# Antibody design against a sulfur carrier protein

A tryptophan is the landmark of this site on the molybdopterin synthase sulfur carrier subunit from Nocardioides. It sits on a strand, in a surface that also includes helices and a proline-containing loop.

Target sequence: MNETEVIRVRYWAAARSAAGVAEETVAVPGPVSLTALREELLARHPDGRLGDVVKVCSVLVGDRPVSSGDPAEVVVRPGETVEFLPPFAGG

Starting antibody Fv: VH: QVQLQESGPGLVKPSETLSLTCTVSGFSITDTLWHWVRQAPGKGLEWLGVILYRGVTFYNTPFTSRLTISVDTSKNQFSLKLSSVTAADTAVYYCARDDDDTFGHWGQGTLVTVSS VL: EIVLTQSPDFQSVTPKEKVTITCRASQSVYNFLHWYQQKPDQSPKLLIKHATTLESGIPSRFSGSGSGTDFTLTINSLEAEDAATYYCQQTLSTPYTFGQGTKLEIK

Predicted starting complex, target first:
């Protein structure tokens, strides 16, 4: 049963324009890194615009901002929401 | 149809707080980002800041110590407070909707004059 | 912060002629560059989005070109009603920024 094994992705502002949708879901077998999630999302949007925008986006996982650090070490779990936003002032 | 309307006092004394509200109709405030922009008389457009309905904000650098943008989802409104105003803050203030990173919907603008 | 520099600041133009306004960004904004028209005592009006896409309801005499750092707004046959101030805006990165504006007047 995989009904709870999705990550919800929401896009705002330039990220929404680049993705062409306000949100999408990614089916996952379990926890994934933010890096792996980004790679899957970029594969879904091959015109390259989303790749350009995510370089400068601020990211929320749930209600918490992703601090500076290695995105490969940021874990996103099934049932969580990831949001791509314009950069925050000072996080 | 989507409409934005600025409201608030048109005259503010120096050192006091400028306070404006943007009332949104025809669209849920929870569905995108919302901006404030101002324009001093005879000058260009100046982006002030942005808010998401959940209270996440980003302010233009010169305003980070004086500007507060807030949202009231129950009233479908968002607001601006600018503290410690001077004559340099005299401007027409606009609210605008984020239309997938463009500003396709603006309020009509309201002039705020800072004067003794 | 991404600075947008428009050229010219001011231009007096004859109806029916072609008008070109440029916007130069201090770093690449890809196609996240938009053009607005503002007439006296009015709110800005979106003309061109994402460098080249004409907004619905805008006359076809308006067009946009460019990507990266160099952008152009073109009015192919100027009408009297096009007398206004024109602004470019980038939305790649906050703070969002506008060019200083280009004022067009009719001779």
């Amino acid at each position: 049963m995989n009904e709870t094994e999705v990550i919800r992705v929401r896009y705002w502002a330039a990220a929404r324009s680049a993705a062409g949708v306000a949100e999408e879901t990614v089916a996952v077998p379990g926890p994934v890194s933010l890096t792996a999630l980004r790679e899957e999302l970029l594969a879904r949007h091959p015109d390259g615009r989303l790749g350009d925008v995510v370089k400068v986006c601020s990211v929320l996982v749930g209600d918490r901002p992703v601090s500076s650090g290695d995105p490969a070490e940021v874990v996103v779990r099934p049932g969580e929401t990831v949001e791509f936003l314009p950069p925050f002032a000072g996080g | 149809q989507v409409q934005l309307q600025e409201s608030g006092p048109g005259l503010v004394k120096p050192s006091e707080t400028l306070s404006l509200t943007c009332t949104v109709s025809g669209f849920s405030i929870t569905d995108t980002l919302w901006h404030w922009v101002r324009q001093a008389p005879g000058k260009g457009l100046e982006w002030l800041g942005v808010i998401l309905y959940r209270g996440v904000t980003f302010y233009n650098t010169p305003f980070t110590s004086r500007l507060t943008i807030s949202v009231d989802t129950s009233k479908n409104q968002f607001s601006l407070k600018l503290s410690s105003v001077t004559a340099a803050d005299t401007a027409v203030y606009y609210c605008a909707r984020d239309d997938d990173d463009t500003f396709g919907h603006w309020g009509q603008g309201t002039l705020v004059t800072v004067s003794s | 912060e991404i600075v947008l520099t428009q050229s010219p600041d001011f231009q007096s133009v004859t109806p029916k002629e072609k008008v070109t306004i440029t916007c130069r960004a201090s770093q690449s904004v890809y196609n996240f560059l938009h053009w607005y028209q503002q007439k006296p005592d009015q709110s800005p009006k979106l003309l061109i989005k994402h460098a080249t896409t004409l907004e619905s309801g805008i006359p076809s005499r308006f067009s946009g070109s460019g990507s990266g750092t160099d952008f152009t707004l073109t009015i192919n046959s100027l009408e009297a009603e096009d007398a206004a101030t024109y602004y470019c805006q980038q939305t790649l990165s906050t703070p969002y920024t506008f060019g200083q504006g280009t004022k067009l007047e009719i001779k």

All structures and outcomes here are computed predictions, untested by experiment. Antibody residues carry H: (heavy) or L: (light), target residues have no prefix, and numbering is sequential along each chain.

At the start, the heavy chain meets Trp12, Ala13, Ala14, Arg16, Ser17, Pro86 and Phe88, and forms salt bridges with Asp63 and Glu83. The light chain mainly covers helical residues. Each trial mutates the best design so far, the incumbent, and is compared with it.

1. Q: Does H:Leu52Tyr favour binding or disfavour it? A: It strongly favours predicted binding and becomes the incumbent. In CDR-H2, leucine meets only Trp12. Tyrosine keeps that contact, extends across Leu60, Glu83 and Leu85, and hydrogen-bonds to Glu83, while H:Phe58 gains contact with Pro87. A ring tipped with a hydroxyl probably suits this partly oily, partly acidic strand surface.

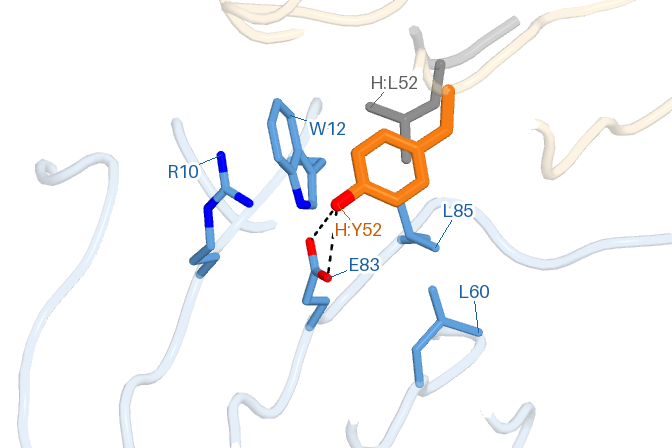
H:Leu52Tyr near Trp12, Leu60, Glu83 and Leu85, with the old side chain gray, the new one orange and target residues blue. The close-ups each come from a single predicted structure, whose polar contacts are dashed; the description keeps to bonds found in a majority of the models.

2. Q: How would H:Phe58Leu with H:Asp101Phe change engagement with the target? A: Predicted engagement weakens greatly. In the incumbent, H:Phe58 of CDR-H2 lies against Ser58 and Leu85 through Phe88, while H:Asp101 of CDR-H3 touches Ala13 and Ala14 and hydrogen-bonds to Ser17. The variant cannot be placed reliably, and this trial cannot apportion the blame.

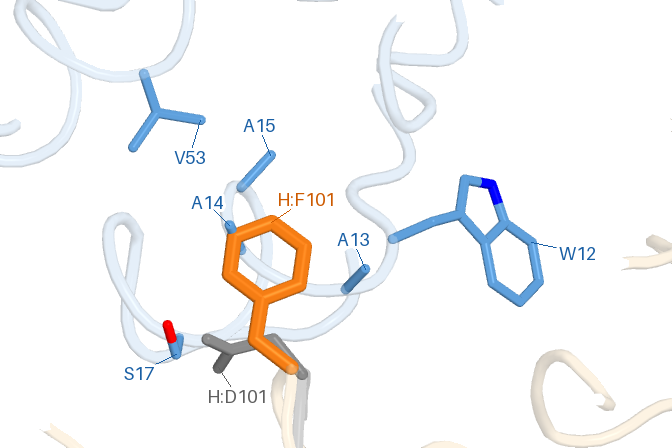
H:Asp101Phe overlaid on the earlier pose, near Ala13, Ala14 and Ser17.

3. Q: True or false: H:Leu33Trp strengthens binding. A: False; modelled binding gets much weaker. This CDR-H1 leucine fits against Trp12 and Pro86. No dependable arrangement emerges with tryptophan, whose double ring may be too large for the space.

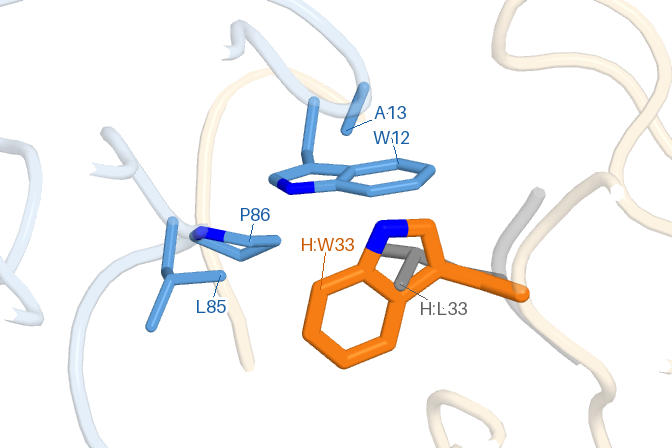
H:Leu33Trp beside Trp12 and Pro86.

4. Q: Classify L:Tyr30Val as affinity-enhancing, affinity-reducing or neutral. A: Neutral in prediction, so the incumbent stays. Both side chains rest against Asp52 from CDR-L1, suggesting that this contact does not need a ring.

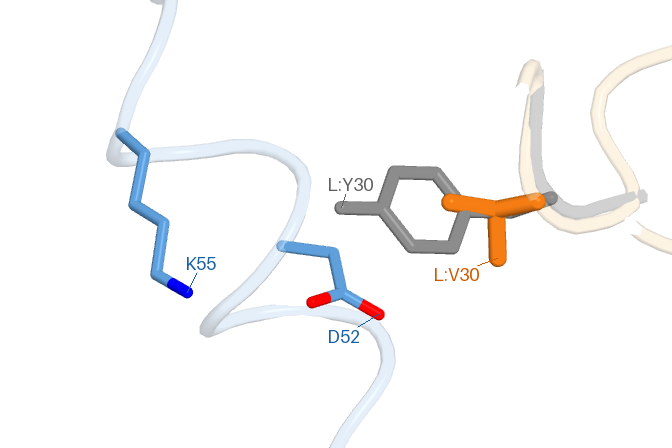
L:Tyr30Val beside Asp52 and Lys55.

5. Q: Does L:His50Tyr favour binding or disfavour it? A: It strongly disfavours predicted binding. The CDR-L2 histidine only grazes Ser17 in the incumbent, yet tyrosine leaves the binding geometry uncertain. Crowding is possible, but so slight a contact does not explain the loss.

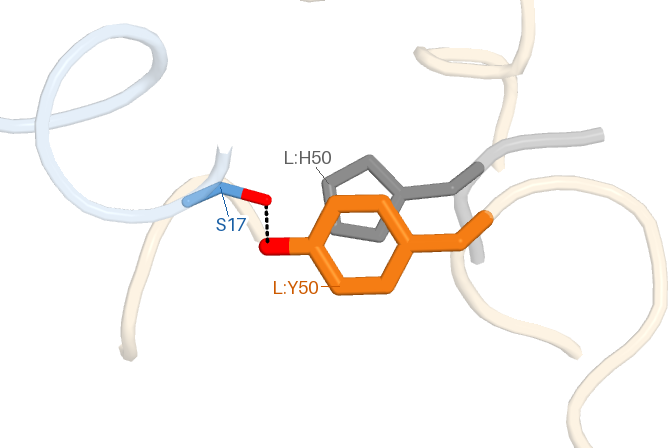
L:His50Tyr beside Ser17.

6. Q: How would H:Val56Leu change engagement? A: It strengthens modelled engagement and is carried forward. Valine in CDR-H2 scarcely reaches Leu60, whereas leucine settles against both Leu60 and Phe88. The longer hydrophobic side chain appears to bridge them, outweighing the contact H:Phe58 loses with Pro87.

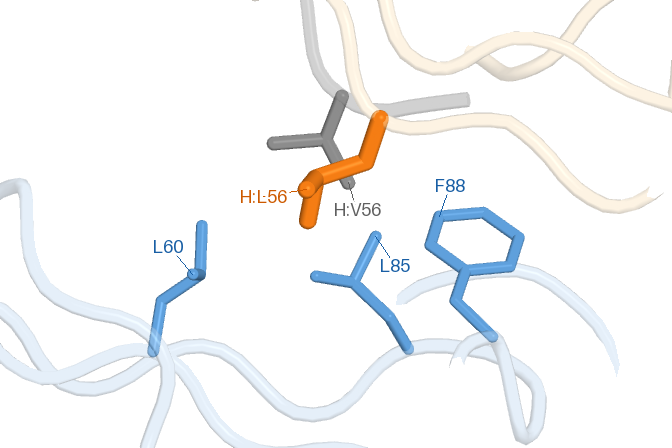
H:Val56Leu among Leu60, Leu85 and Phe88.

7. Q: True or false: H:Asp31Gly strengthens binding. A: False; predicted binding is essentially unchanged, and aspartate stays. This CDR-H1 position hydrogen-bonds to Arg16 through its backbone, which glycine can also do. L:Thr94 loses its packing against Pro87 without evident cost.

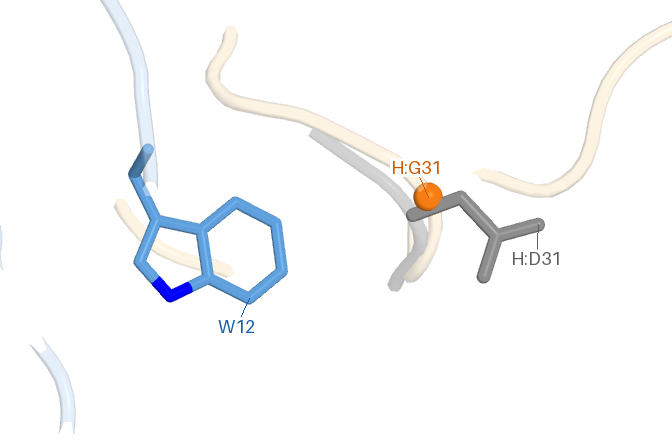
H:Asp31Gly near Trp12.

8. Q: Classify H:Phe58Ser with H:Asp101Glu as affinity-enhancing, affinity-reducing or neutral. A: Neutral as computed, so neither is kept. Serine still touches Phe88. Glutamate retains Ala14 and the Ser17 hydrogen bond, gives up Ala13 and adds a salt bridge to Arg49. Elsewhere, H:Asp100 gains a salt bridge to Arg16 and L:Asn31 a hydrogen bond to Arg49, while Ser17 loses its contact with H:Asp100 and its hydrogen bond to L:His50. Gains and losses may cancel.

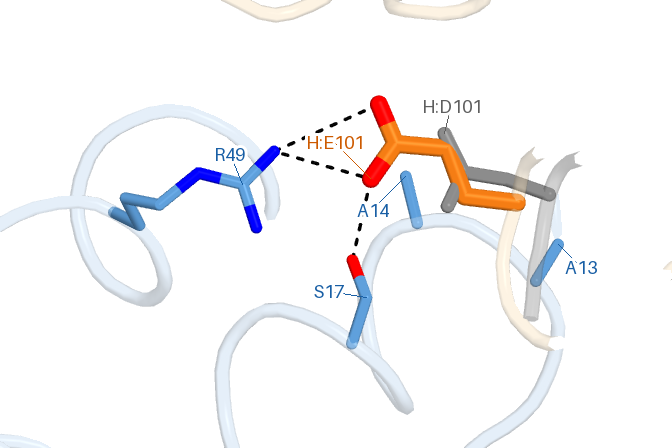
H:Asp101Glu near Ala13, Ala14, Ser17 and Arg49.

9. Q: Does H:Asp101Glu alone favour binding or disfavour it? A: It strongly disfavours modelled binding. Glutamate again keeps Ala14 and Ser17 and loses Ala13, but now makes no bridge to Arg49. Its extra carbon may fit poorly here. Comparison with trial 8 suggests that H:Phe58Ser offsets the penalty, perhaps by letting the antibody shift.

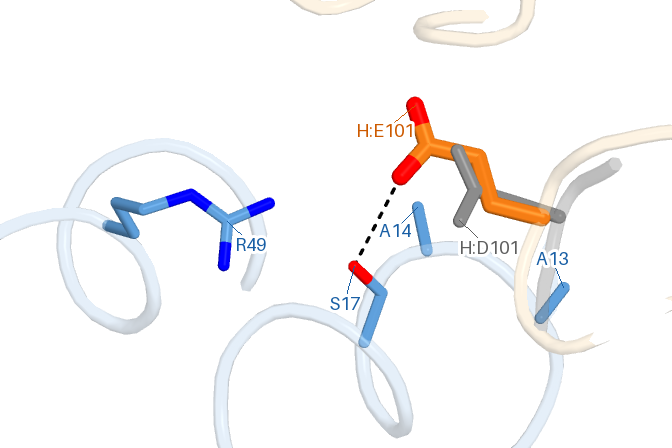
H:Asp101Glu with Ala13, Ala14, Ser17 and Arg49.

10. Q: How would L:Tyr30Phe change engagement? A: Predicted engagement stays about level, and the incumbent stands. The ring still meets Asp52, so the hydroxyl seems dispensable. L:Thr94 again loses its packing against Pro87.

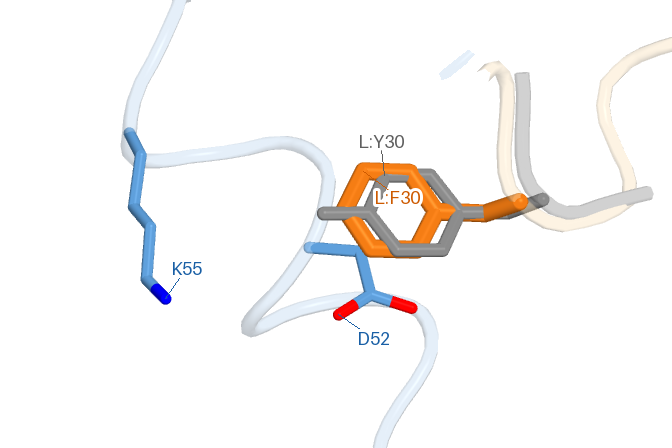
L:Tyr30Phe beside Asp52 and Lys55.

11. Q: True or false: H:Arg54Asn strengthens binding. A: False; computed binding hardly changes, and arginine stays. The CDR-H2 salt bridges to Asp63 and Glu83 disappear, and asparagine merely brushes Leu60. H:Tyr52 trades its Trp12 contact and Glu83 hydrogen bond for contact with Pro86 and hydrogen bonds to the backbone of Pro86 and Pro87. That rearrangement may compensate, or the bridges may add little because water competes for charged groups.

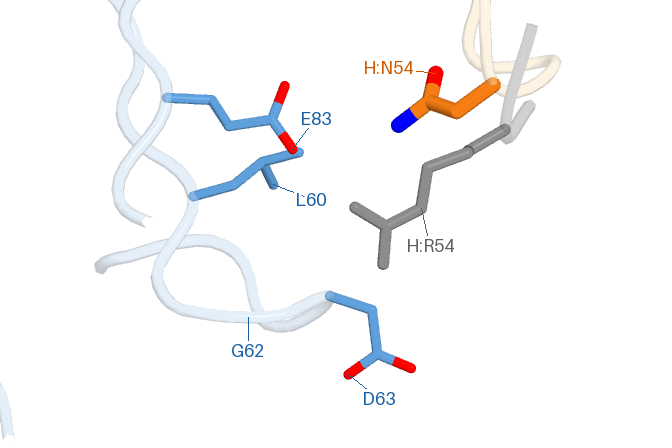
H:Arg54Asn near Leu60, Asp63 and Glu83.

12. Q: Classify H:Asp101Ile as affinity-enhancing, affinity-reducing or neutral. A: Strongly affinity-reducing, by prediction. Aspartate lies against Ala13 and Ala14 and hydrogen-bonds to Ser17, whereas the variant yields no trustworthy complex. A branched, nonpolar side chain cannot make that bond and may crowd the alanines.

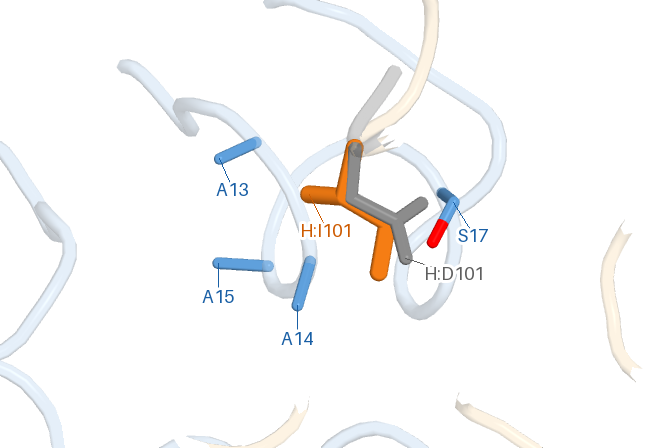
H:Asp101Ile overlaid on the earlier pose, near Ala13, Ala14 and Ser17.

13. Q: Does H:Thr32Leu favour binding or disfavour it? A: It heavily disfavours predicted binding. Either residue at this CDR-H1 position only skims Trp12 and Arg16, so the contacts do not explain the result. Threonine might help hold the loop's shape.

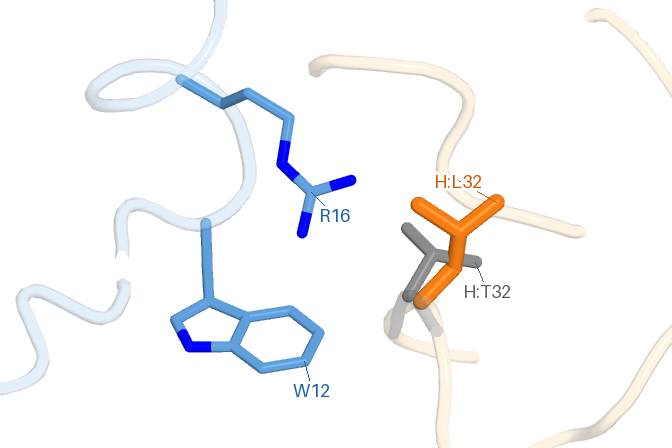
H:Thr32Leu near Trp12 and Arg16.

14. Q: How would H:Tyr52Thr with H:Leu56Phe change engagement? A: Modelled engagement weakens greatly. Tyrosine touches Trp12, Leu60, Leu85 and Phe88 and hydrogen-bonds to Glu83, while threonine just grazes Leu85. Phenylalanine keeps Phe88 but loses Leu60. H:Tyr53 now meets Trp12, and H:Asp100 forms a salt bridge with Arg16. Thinner coverage of the strands probably outweighs these gains, though neither mutation is tested alone.

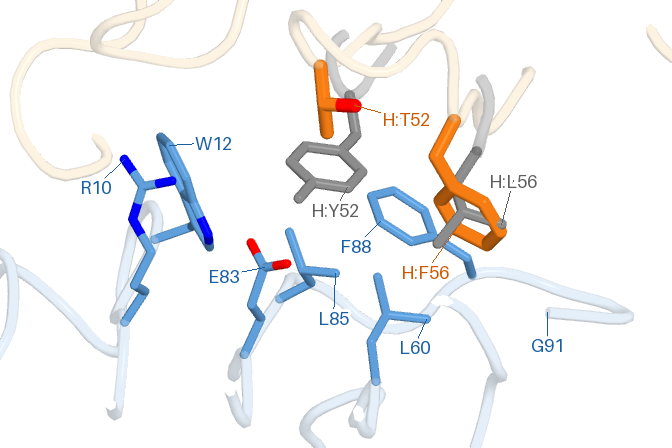
H:Tyr52Thr and H:Leu56Phe among Trp12, Leu60, Glu83, Leu85 and Phe88.

15. Q: True or false: L:Tyr30Val strengthens binding now that H:Leu56 is present. A: False; predicted binding is again essentially unchanged, and tyrosine stays. Valine preserves the Asp52 contact, as in trial 4.

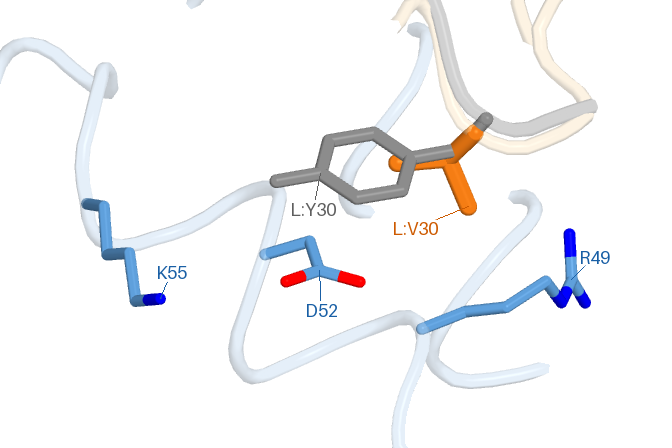
L:Tyr30Val near Arg49, Asp52 and Lys55.

16. Q: Classify L:Asn31Asp with L:Ser93Phe as affinity-enhancing, affinity-reducing or neutral. A: Affinity-enhancing in prediction, and both join the incumbent. In CDR-L1, a faint contact with Arg49 becomes a salt bridge, and neighbouring L:Phe32 also gains contact with that arginine. In CDR-L3, serine hardly reaches Pro87 and Gly91, whereas phenylalanine leans on Val56. Charge pairing and hydrophobic burial could each help, but their shares are unknown.

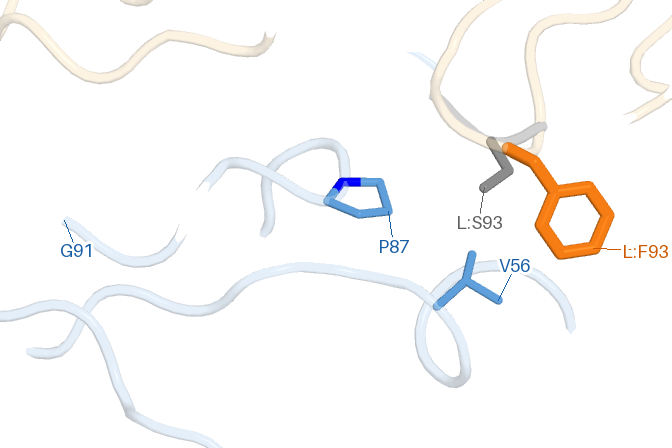
L:Ser93Phe near Val56, Pro87 and Gly91.

17. Q: Does H:Asp101Phe alone favour binding or disfavour it? A: It strongly disfavours predicted binding, even with H:Phe58 intact. The variant has no reliable placement. A bulky ring probably cannot reproduce aspartate's fit against Ala13 and Ala14, and it cannot replace the hydrogen bond to Ser17.

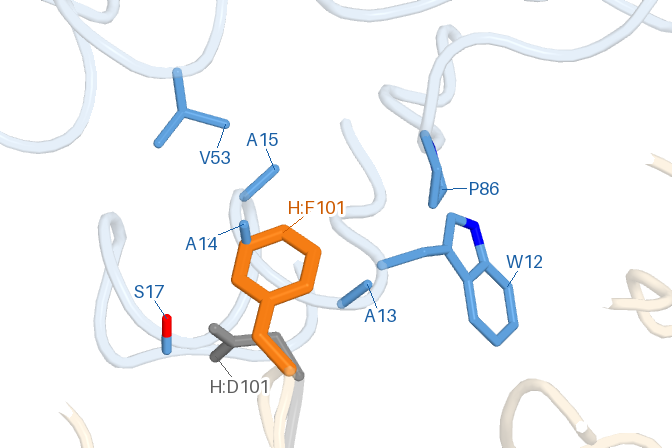
H:Asp101Phe overlaid on the earlier pose, near Trp12, Ala13, Ala14 and Ser17.

The best design overall comes from trial 16. It carries H:Leu52Tyr, H:Val56Leu, L:Asn31Asp and L:Ser93Phe, has a confidently modelled interface, and is predicted to bind far better than the start.

Final sequences: VH: QVQLQESGPGLVKPSETLSLTCTVSGFSITDTLWHWVRQAPGKGLEWLGVIYYRGLTFYNTPFTSRLTISVDTSKNQFSLKLSSVTAADTAVYYCARDDDDTFGHWGQGTLVTVSS VL: EIVLTQSPDFQSVTPKEKVTITCRASQSVYDFLHWYQQKPDQSPKLLIKHATTLESGIPSRFSGSGSGTDFTLTINSLEAEDAATYYCQQTLFTPYTFGQGTKLEIK

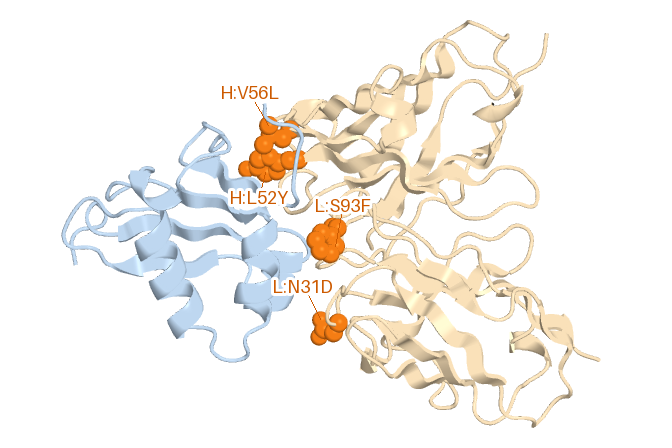
The whole final complex, with the target pale blue, the binder pale orange and side chains that differ from the start as orange spheres.

The predictions favour broad coverage of Trp12, Leu60, Leu85 and Phe88 by CDR-H2. H:Tyr52 supplies an aromatic ring and a hydrogen bond to Glu83, and H:Leu56 supplies aliphatic reach. On the helices, they favour the combination of an acid facing Arg49 (L:Asp31) and an aromatic ring against Val56 (L:Phe93).

They also favour keeping the short, polar H:Asp101 by Ala13, Ala14 and Ser17, and the medium-sized H:Leu33 against Trp12 and Pro86. The mutations to avoid are hydrophobic replacements of H:Asp101, glutamate there on its own, the larger residues tried at H:Thr32, H:Leu33 and L:His50, and H:Tyr52Thr paired with H:Leu56Phe. L:Tyr30, H:Asp31 and H:Arg54 tolerate the replacements tried, with no predicted gain.